The target is the sulfur carrier subunit of molybdopterin synthase from Glomeromycetes fungi, or possibly one domain of it. The binder is a 119-residue nanobody.

Target sequence: MSKEITILYFATARDATNVSSEKISLPSQSMSMSLKDLTDLLKKRHEKLVPVLETSLYAINMEYVECDYQSILVKEGDEVAIIPPVSGG

Starting nanobody: EVQLVESGGGLVKPGGSLRLSCAASGFTLSVYTTAWFRQAPGKEREFVSKIYRSGSTYYADSVKGRFTISRDNAKNSLYLQMNSLRAEDTAVYYCARWELEGYTATLIWGQGTLVTVSS

Modelled complex:
Amino acid sequence: MSKEITILYFATARDATNVSSEKISLPSQSMSMSLKDLTDLLKKRHEKLVPVLETSLYAINMEYVECDYQSILVKEGDEVAIIPPVSGG
Amino acid sequence: EVQLVESGGGLVKPGGSLRLSCAASGFTLSVYTTAWFRQAPGKEREFVSKIYRSGSTYYADSVKGRFTISRDNAKNSLYLQMNSLRAEDTAVYYCARWELEGYTATLIWGQGTLVTVSS
């Protein structure tokens, strides 16, 4: 079995990917990957997601990321939500 | 009442600099992720820069290295320092804050301040 991270796509992120969720395999022999590397992978896999990610927030296991995500690690079994803003007014 | 009021827009020549301010009221700015967006005539509103609750910053590629977002917690204000301005930076600039509930995010906007970059 591959080691996996689950990605949840909300709102315009779901529209850009045409799925509400996706499983991403961790690199071979790694227990984690950086959120930056995950972001780069998702941009390559889903071209339409690129502009959406720019305005989106991340949440890992239901906790919003509150800092620059270059150093944040996600590990096997983590749930990463991509939450673009919806227009409120 | 939650309000964001932008100021500091104006006319500036290419290569010039301008500093935008956003005064926040009705909430403590430093406990939210906040951002600058802009809207050029005839275009959709686009992301410029954000500052996370932690103080970490992020920039759109088109402004990276030229613009600097910052905040002053004592004045409850957000700033955008814009250097090396170009004609394509002409837009109404908006201050914004994310409003979060569960996995739902919305943006609370200011009224905007106009920046014109022209010879």

The target's site combines hydrophobic strand residues (Phe10, Leu57, Ile83) with a helical stretch at Glu54 and Thr55, an acidic loop around Glu66, and a loop carrying Pro85 and Val86. Numbering is sequential along each chain, not an antibody scheme. Nothing here is measured: structures and binding effects are all computational predictions. Each trial modifies the incumbent, the best design so far.

Problem: How does the L29F, S30E, W98Y variant bind compared with the starting design?

Solution: It is predicted to bind far more tightly and becomes the incumbent. In CDR3, Trp98 touches only target Leu57. Tyr98 keeps that contact, adds Thr55 and Pro85, and hydrogen-bonds to the Thr55 backbone. That plausibly explains the gain, though the two CDR1 substitutions, which make no lasting contact, may contribute.

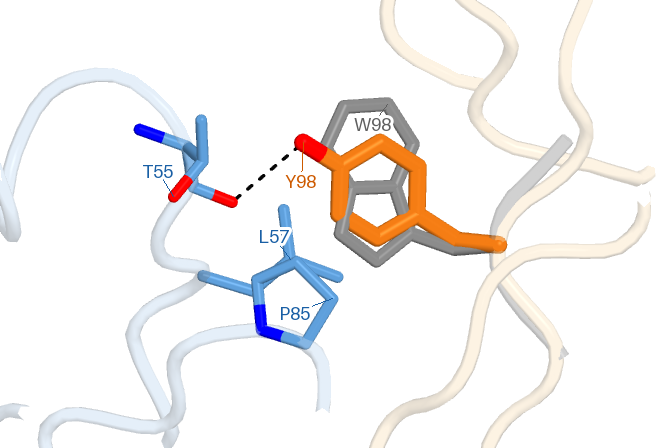
W98Y with target Thr55, Leu57 and Pro85, showing the old side chain in gray, the new in orange and target residues in blue. In every panel, a dashed line is a polar contact in that particular model; the text follows the consensus of the predictions, so the two can differ.

Problem: Do K50H, S54R and A105Y affect binding?

Solution: They seem to: predicted binding weakens sharply. Tyr105 gains broad contact, including target Leu57 and Ile83, but CDR2 loses the hydrogen bonds that Lys50 and Ser54 make to the target backbone. Extra packing apparently cannot replace them.

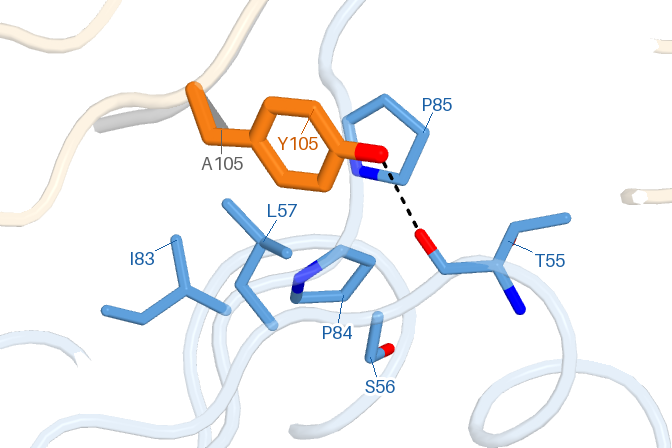
A105Y near target Thr55, Leu57, Ile83 and Pro85.

Problem: How would Y52L, R53Q and T104I change engagement with the target?

Solution: They strengthen modelled engagement, and all three carry forward. In CDR2, Leu52 trades target Cys67 for Tyr69, while Gln53 still rests on Glu66. Binder Lys50 and Tyr58 gain hydrogen bonds to target Tyr69 and Asp68, respectively, and binder Thr33 reaches Leu57. Perhaps the smaller leucine lets its neighbours settle closer. Binder position 104 remains peripheral.

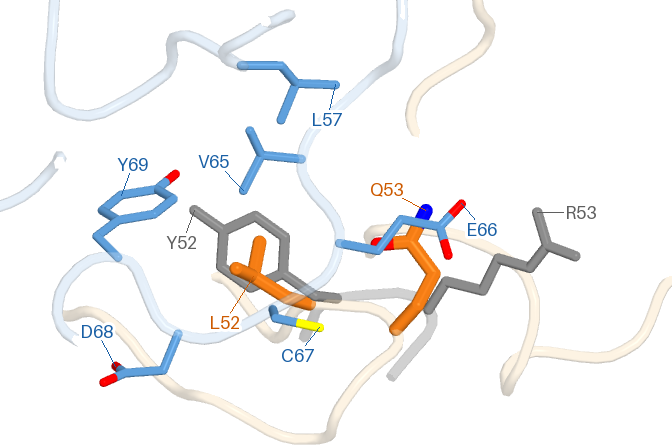
Y52L and R53Q beside target Leu57 and Val65 through Tyr69.

Problem: How does the Q53R, Y98W, E101Y variant compare with the incumbent?

Solution: It is predicted to bind far more weakly. No reliable pose emerges, so contacts cannot explain why, although losing Tyr98's bond to target Thr55 is a candidate.

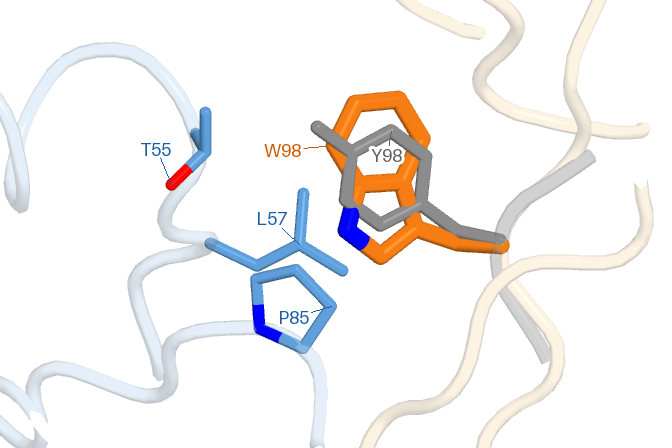
Y98W with target Thr55, Leu57 and Pro85.

Problem: Does binding respond to L52F, Q53R and Y98W?

Solution: It appears to, with a large predicted loss. Phe52 adds contact with target Cys67 and Arg53 forms a salt bridge with Glu66, but Trp98 gives up target Thr55 and Pro85. Tryptophan, bulkier and lacking a hydroxyl, probably fits less well than tyrosine.

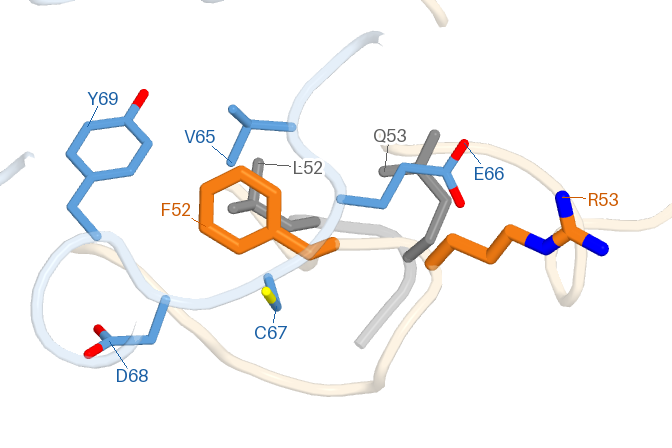
L52F and Q53R beside target Glu66, Cys67 and Tyr69.

Problem: What would Q53R, I104F and T106D do to engagement?

Solution: They weaken it in the model, even though each adds an interaction: Arg53 pairs with target Glu66, Phe104 meets Val86, and Asp106 bonds to Ser87. Elsewhere, binder Thr33 and Ser54 lose their packing against target Leu57 and Cys67, which may outweigh the additions.

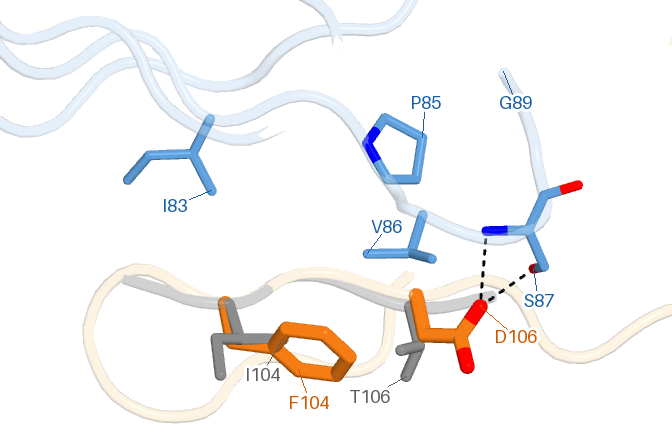
T106D and I104F near target Pro85, Val86 and Ser87.

Problem: How well does the Y58H, I104V, T106S variant bind?

Solution: It is expected to bind more weakly than the incumbent. His58 still touches target Tyr69 but lacks tyrosine's hydrogen bonds to Asp68 and the Tyr69 backbone, perhaps because it is shorter. Binder positions 104 and 106 only graze the target, before and after.

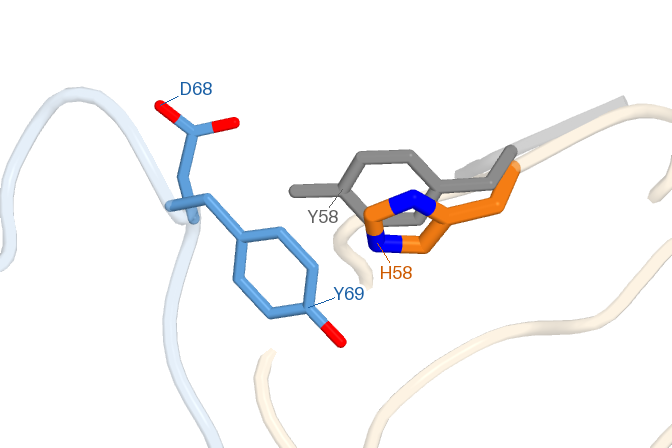
Y58H with target Asp68 and Tyr69.

Problem: Do Y103L, I104N and A105D make a difference?

Solution: They seem to: predicted binding falls steeply, and the pose is uncertain. The incumbent's Tyr103 covers a hydrophobic patch of target Phe10, Met62, Ala81 and Ile83. Removing that ring while placing a charge near target Pro85 plausibly suits this surface poorly.

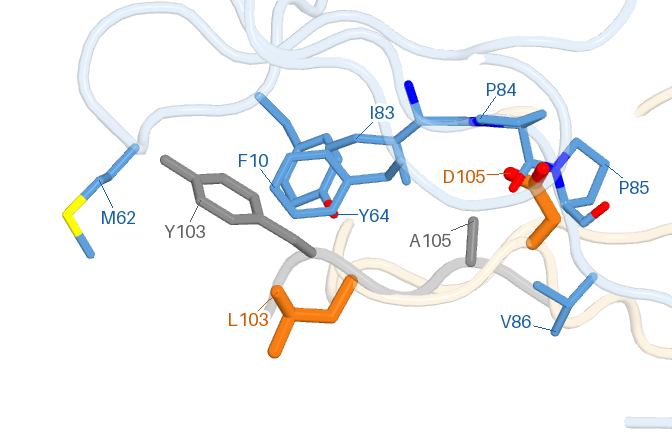
Y103L and A105D, laid onto the earlier design's pose, near target Phe10, Met62, Ile83 and Pro85.

Problem: How would Q53W, S54D and Y58S alter engagement?

Solution: They greatly weaken computed engagement. Trp53 gains a bond to the target's Glu66 backbone, but Asp54 loses serine's bonds there and brings negative charge to an acidic loop. Ser58 appears too short to reach target Asp68 and Tyr69.

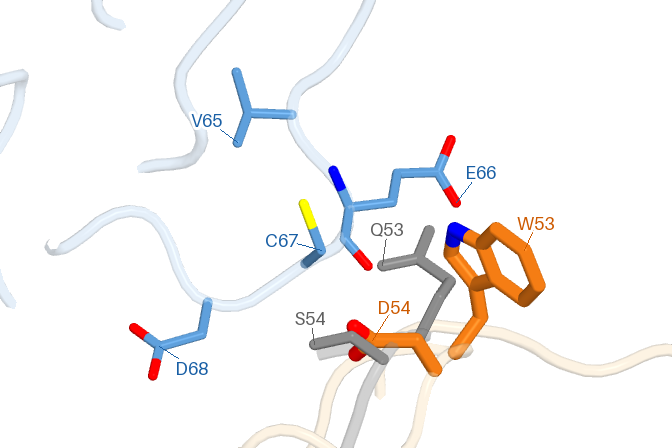
S54D and Q53W beside target Val65 through Asp68.

Problem: How does the L100T, Y103E, T106D variant fare against the incumbent?

Solution: Its predicted binding is far weaker, with no dependable placement to inspect. Leu100 and Tyr103 both cover hydrophobic target surface in the incumbent, so a small polar residue and an acid are probably poor replacements.

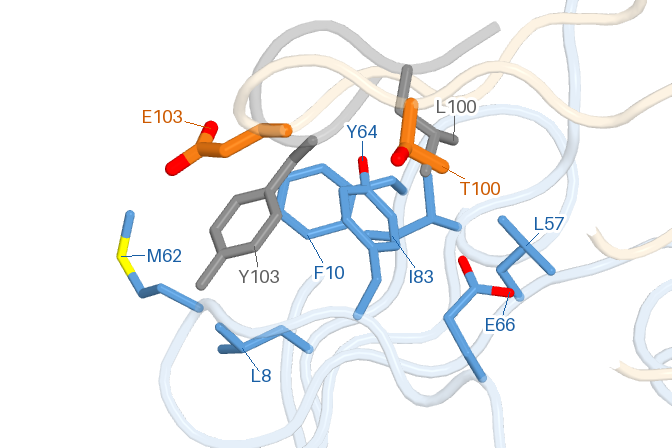
Y103E and L100T near target Phe10, Leu57, Met62 and Tyr64.

Problem: Do S54G, Y58G and Y98F influence binding?

Solution: Apparently so: modelled binding is much weaker. Gly54 keeps only its backbone bond to target Glu66, and Gly58 lets go of Asp68 and Tyr69. Phe98 retains target Leu57 and Pro85 but loses Thr55. All three substitutions remove a hydroxyl, and their costs cannot be separated.

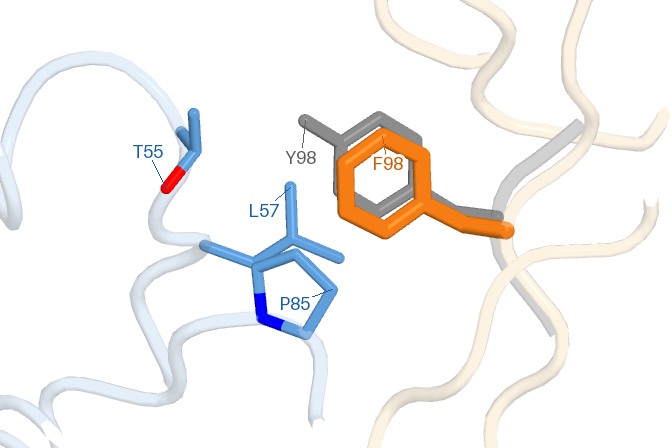
Y98F with target Thr55, Leu57 and Pro85.

Problem: What happens to engagement with L52I, Y58N and G102M?

Solution: It is predicted to drop sharply, and the model finds no convincing arrangement. Possible causes include losing Tyr58's reach toward target Asp68, or crowding at Gly102, whose backbone bonds to target Tyr64 in the incumbent.

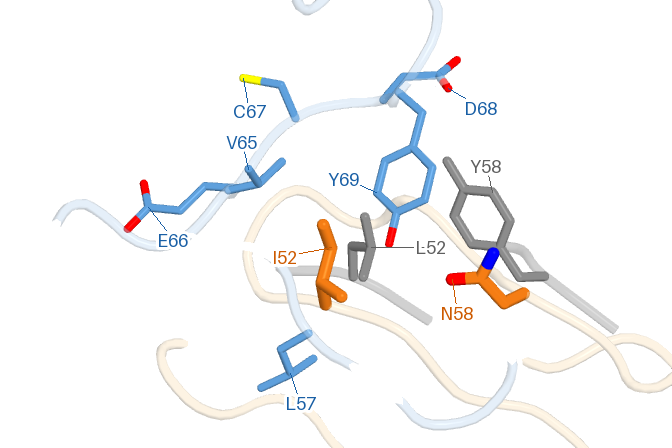
L52I and Y58N near target Glu66, Asp68 and Tyr69.

Problem: How does the T33M, L52R, Q53H variant bind relative to the incumbent?

Solution: It binds far more weakly in the prediction, with contacts too uncertain to read. Longer side chains may not fit where Thr33 meets target Leu57 and Leu52 meets target Glu66 and Tyr69.

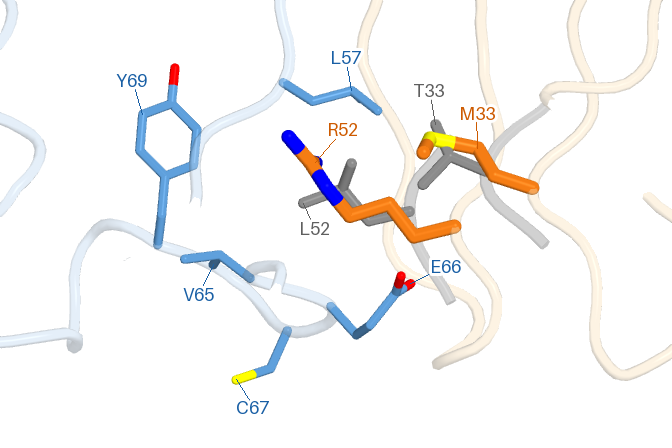
L52R and T33M near target Leu57, Glu66 and Tyr69.

Problem: Do V31S, T34S and L100Y affect binding?

Solution: They seem to: predicted binding improves, making this the incumbent. Tyr100 lies against target Leu57 and Tyr64 as leucine did, and its ring may cover them better. Binder Leu52 gains target Cys67, while binder Ala105 loses its packing on Pro85. Neither CDR1 serine makes lasting contact, though indirect effects are possible.

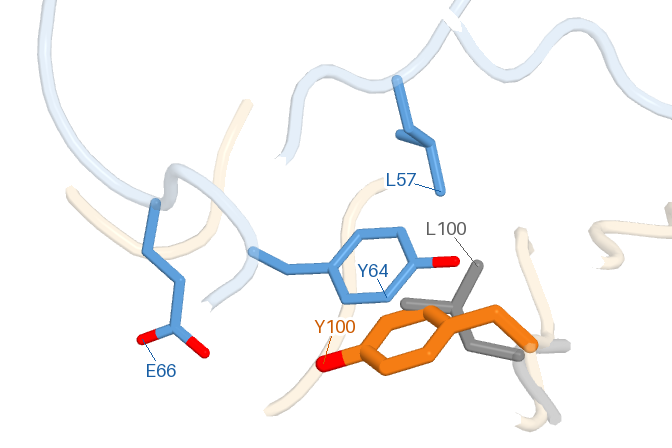
L100Y with target Leu57, Tyr64 and Glu66.

Problem: How would Q53R, Y100L and E101S change engagement?

Solution: They weaken predicted engagement, despite Arg53's salt bridge to target Glu66. Leu100 keeps tyrosine's partners and Ser101 stays off the interface, but binder Thr33 loses target Leu57, and binder Leu52 and Ser54 lose Cys67. This fits a preference for Tyr100 without isolating it.

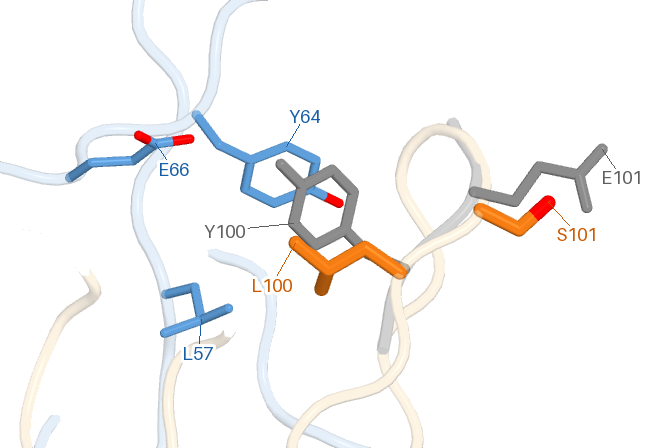
Y100L and E101S with target Leu57, Tyr64 and Glu66.

Problem: How does the S56T, Y58F, Y100I variant compare?

Solution: It is computed to bind more weakly than the incumbent. Phe58 keeps its ring against target Tyr69 but loses tyrosine's hydrogen bonds, suggesting that the hydroxyl matters. Binder Thr56 bonds to the target backbone at Glu66 instead of Asp68, and Ile100 still touches target Leu57 and Tyr64.

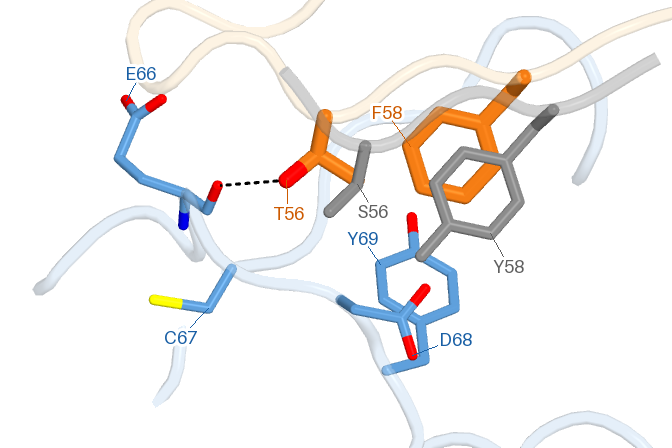
S56T and Y58F beside target Glu66 through Tyr69.

Problem: Does binding change with S54D, Y98L and Y100E?

Solution: It appears to, weakening greatly in a prediction that gives no trustworthy pose. Leu98 lacks the hydroxyl that could bond to target Thr55, and both new acids may be repelled by target Glu66.

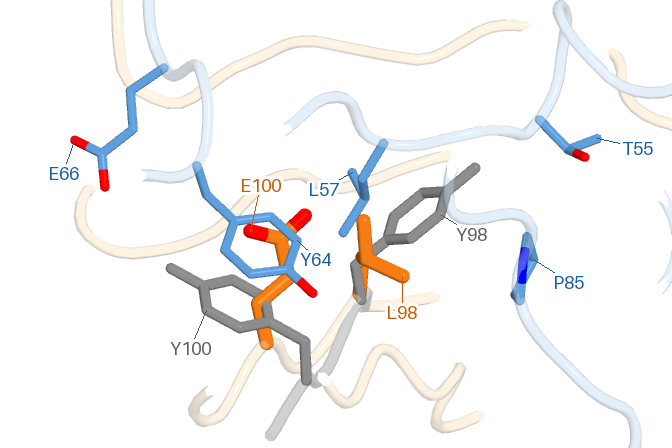
Y98L and Y100E, laid onto the earlier design's pose, near target Thr55, Leu57, Tyr64 and Glu66.

The best design overall comes from the V31S, T34S, L100Y trial and also carries L29F, S30E, Y52L, R53Q, W98Y and T104I. It is predicted to bind far better than the start, with a confidently modelled interface.

Final nanobody: EVQLVESGGGLVKPGGSLRLSCAASGFTFESYTSAWFRQAPGKEREFVSKILQSGSTYYADSVKGRFTISRDNAKNSLYLQMNSLRAEDTAVYYCARYEYEGYIATLIWGQGTLVTVSS

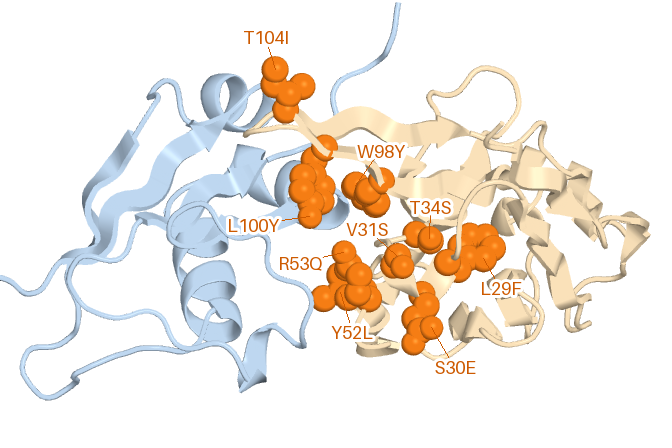
The final complex, with the target pale blue, the binder pale orange and side chains that differ from the start as orange spheres.

What does this target want? Because substitutions come in groups, preferences at single positions are inferences. In CDR3, the predictions favor tyrosines over the target's hydrophobic surface: Tyr98 on Leu57 and Pro85 with a bond to the Thr55 backbone, Tyr100 on Leu57 and Tyr64, and Tyr103 on the Phe10 patch. The binder's small Gly102 and Ala105 supply backbone hydrogen bonds.

In CDR2, they favor Lys50 bonding to the target backbone, a compact Leu52, and neutral polar Gln53, Ser54, Ser56 and Tyr58 along the acidic loop. Framework Phe37 and Phe47 rest against target Thr55.

The predictions argue against removing the hydroxyls at binder positions 58 and 98, or placing acids at 54, 100 and 103. They also give little reason to chase a salt bridge or extra bulk at the expense of existing hydrogen bonds and packing.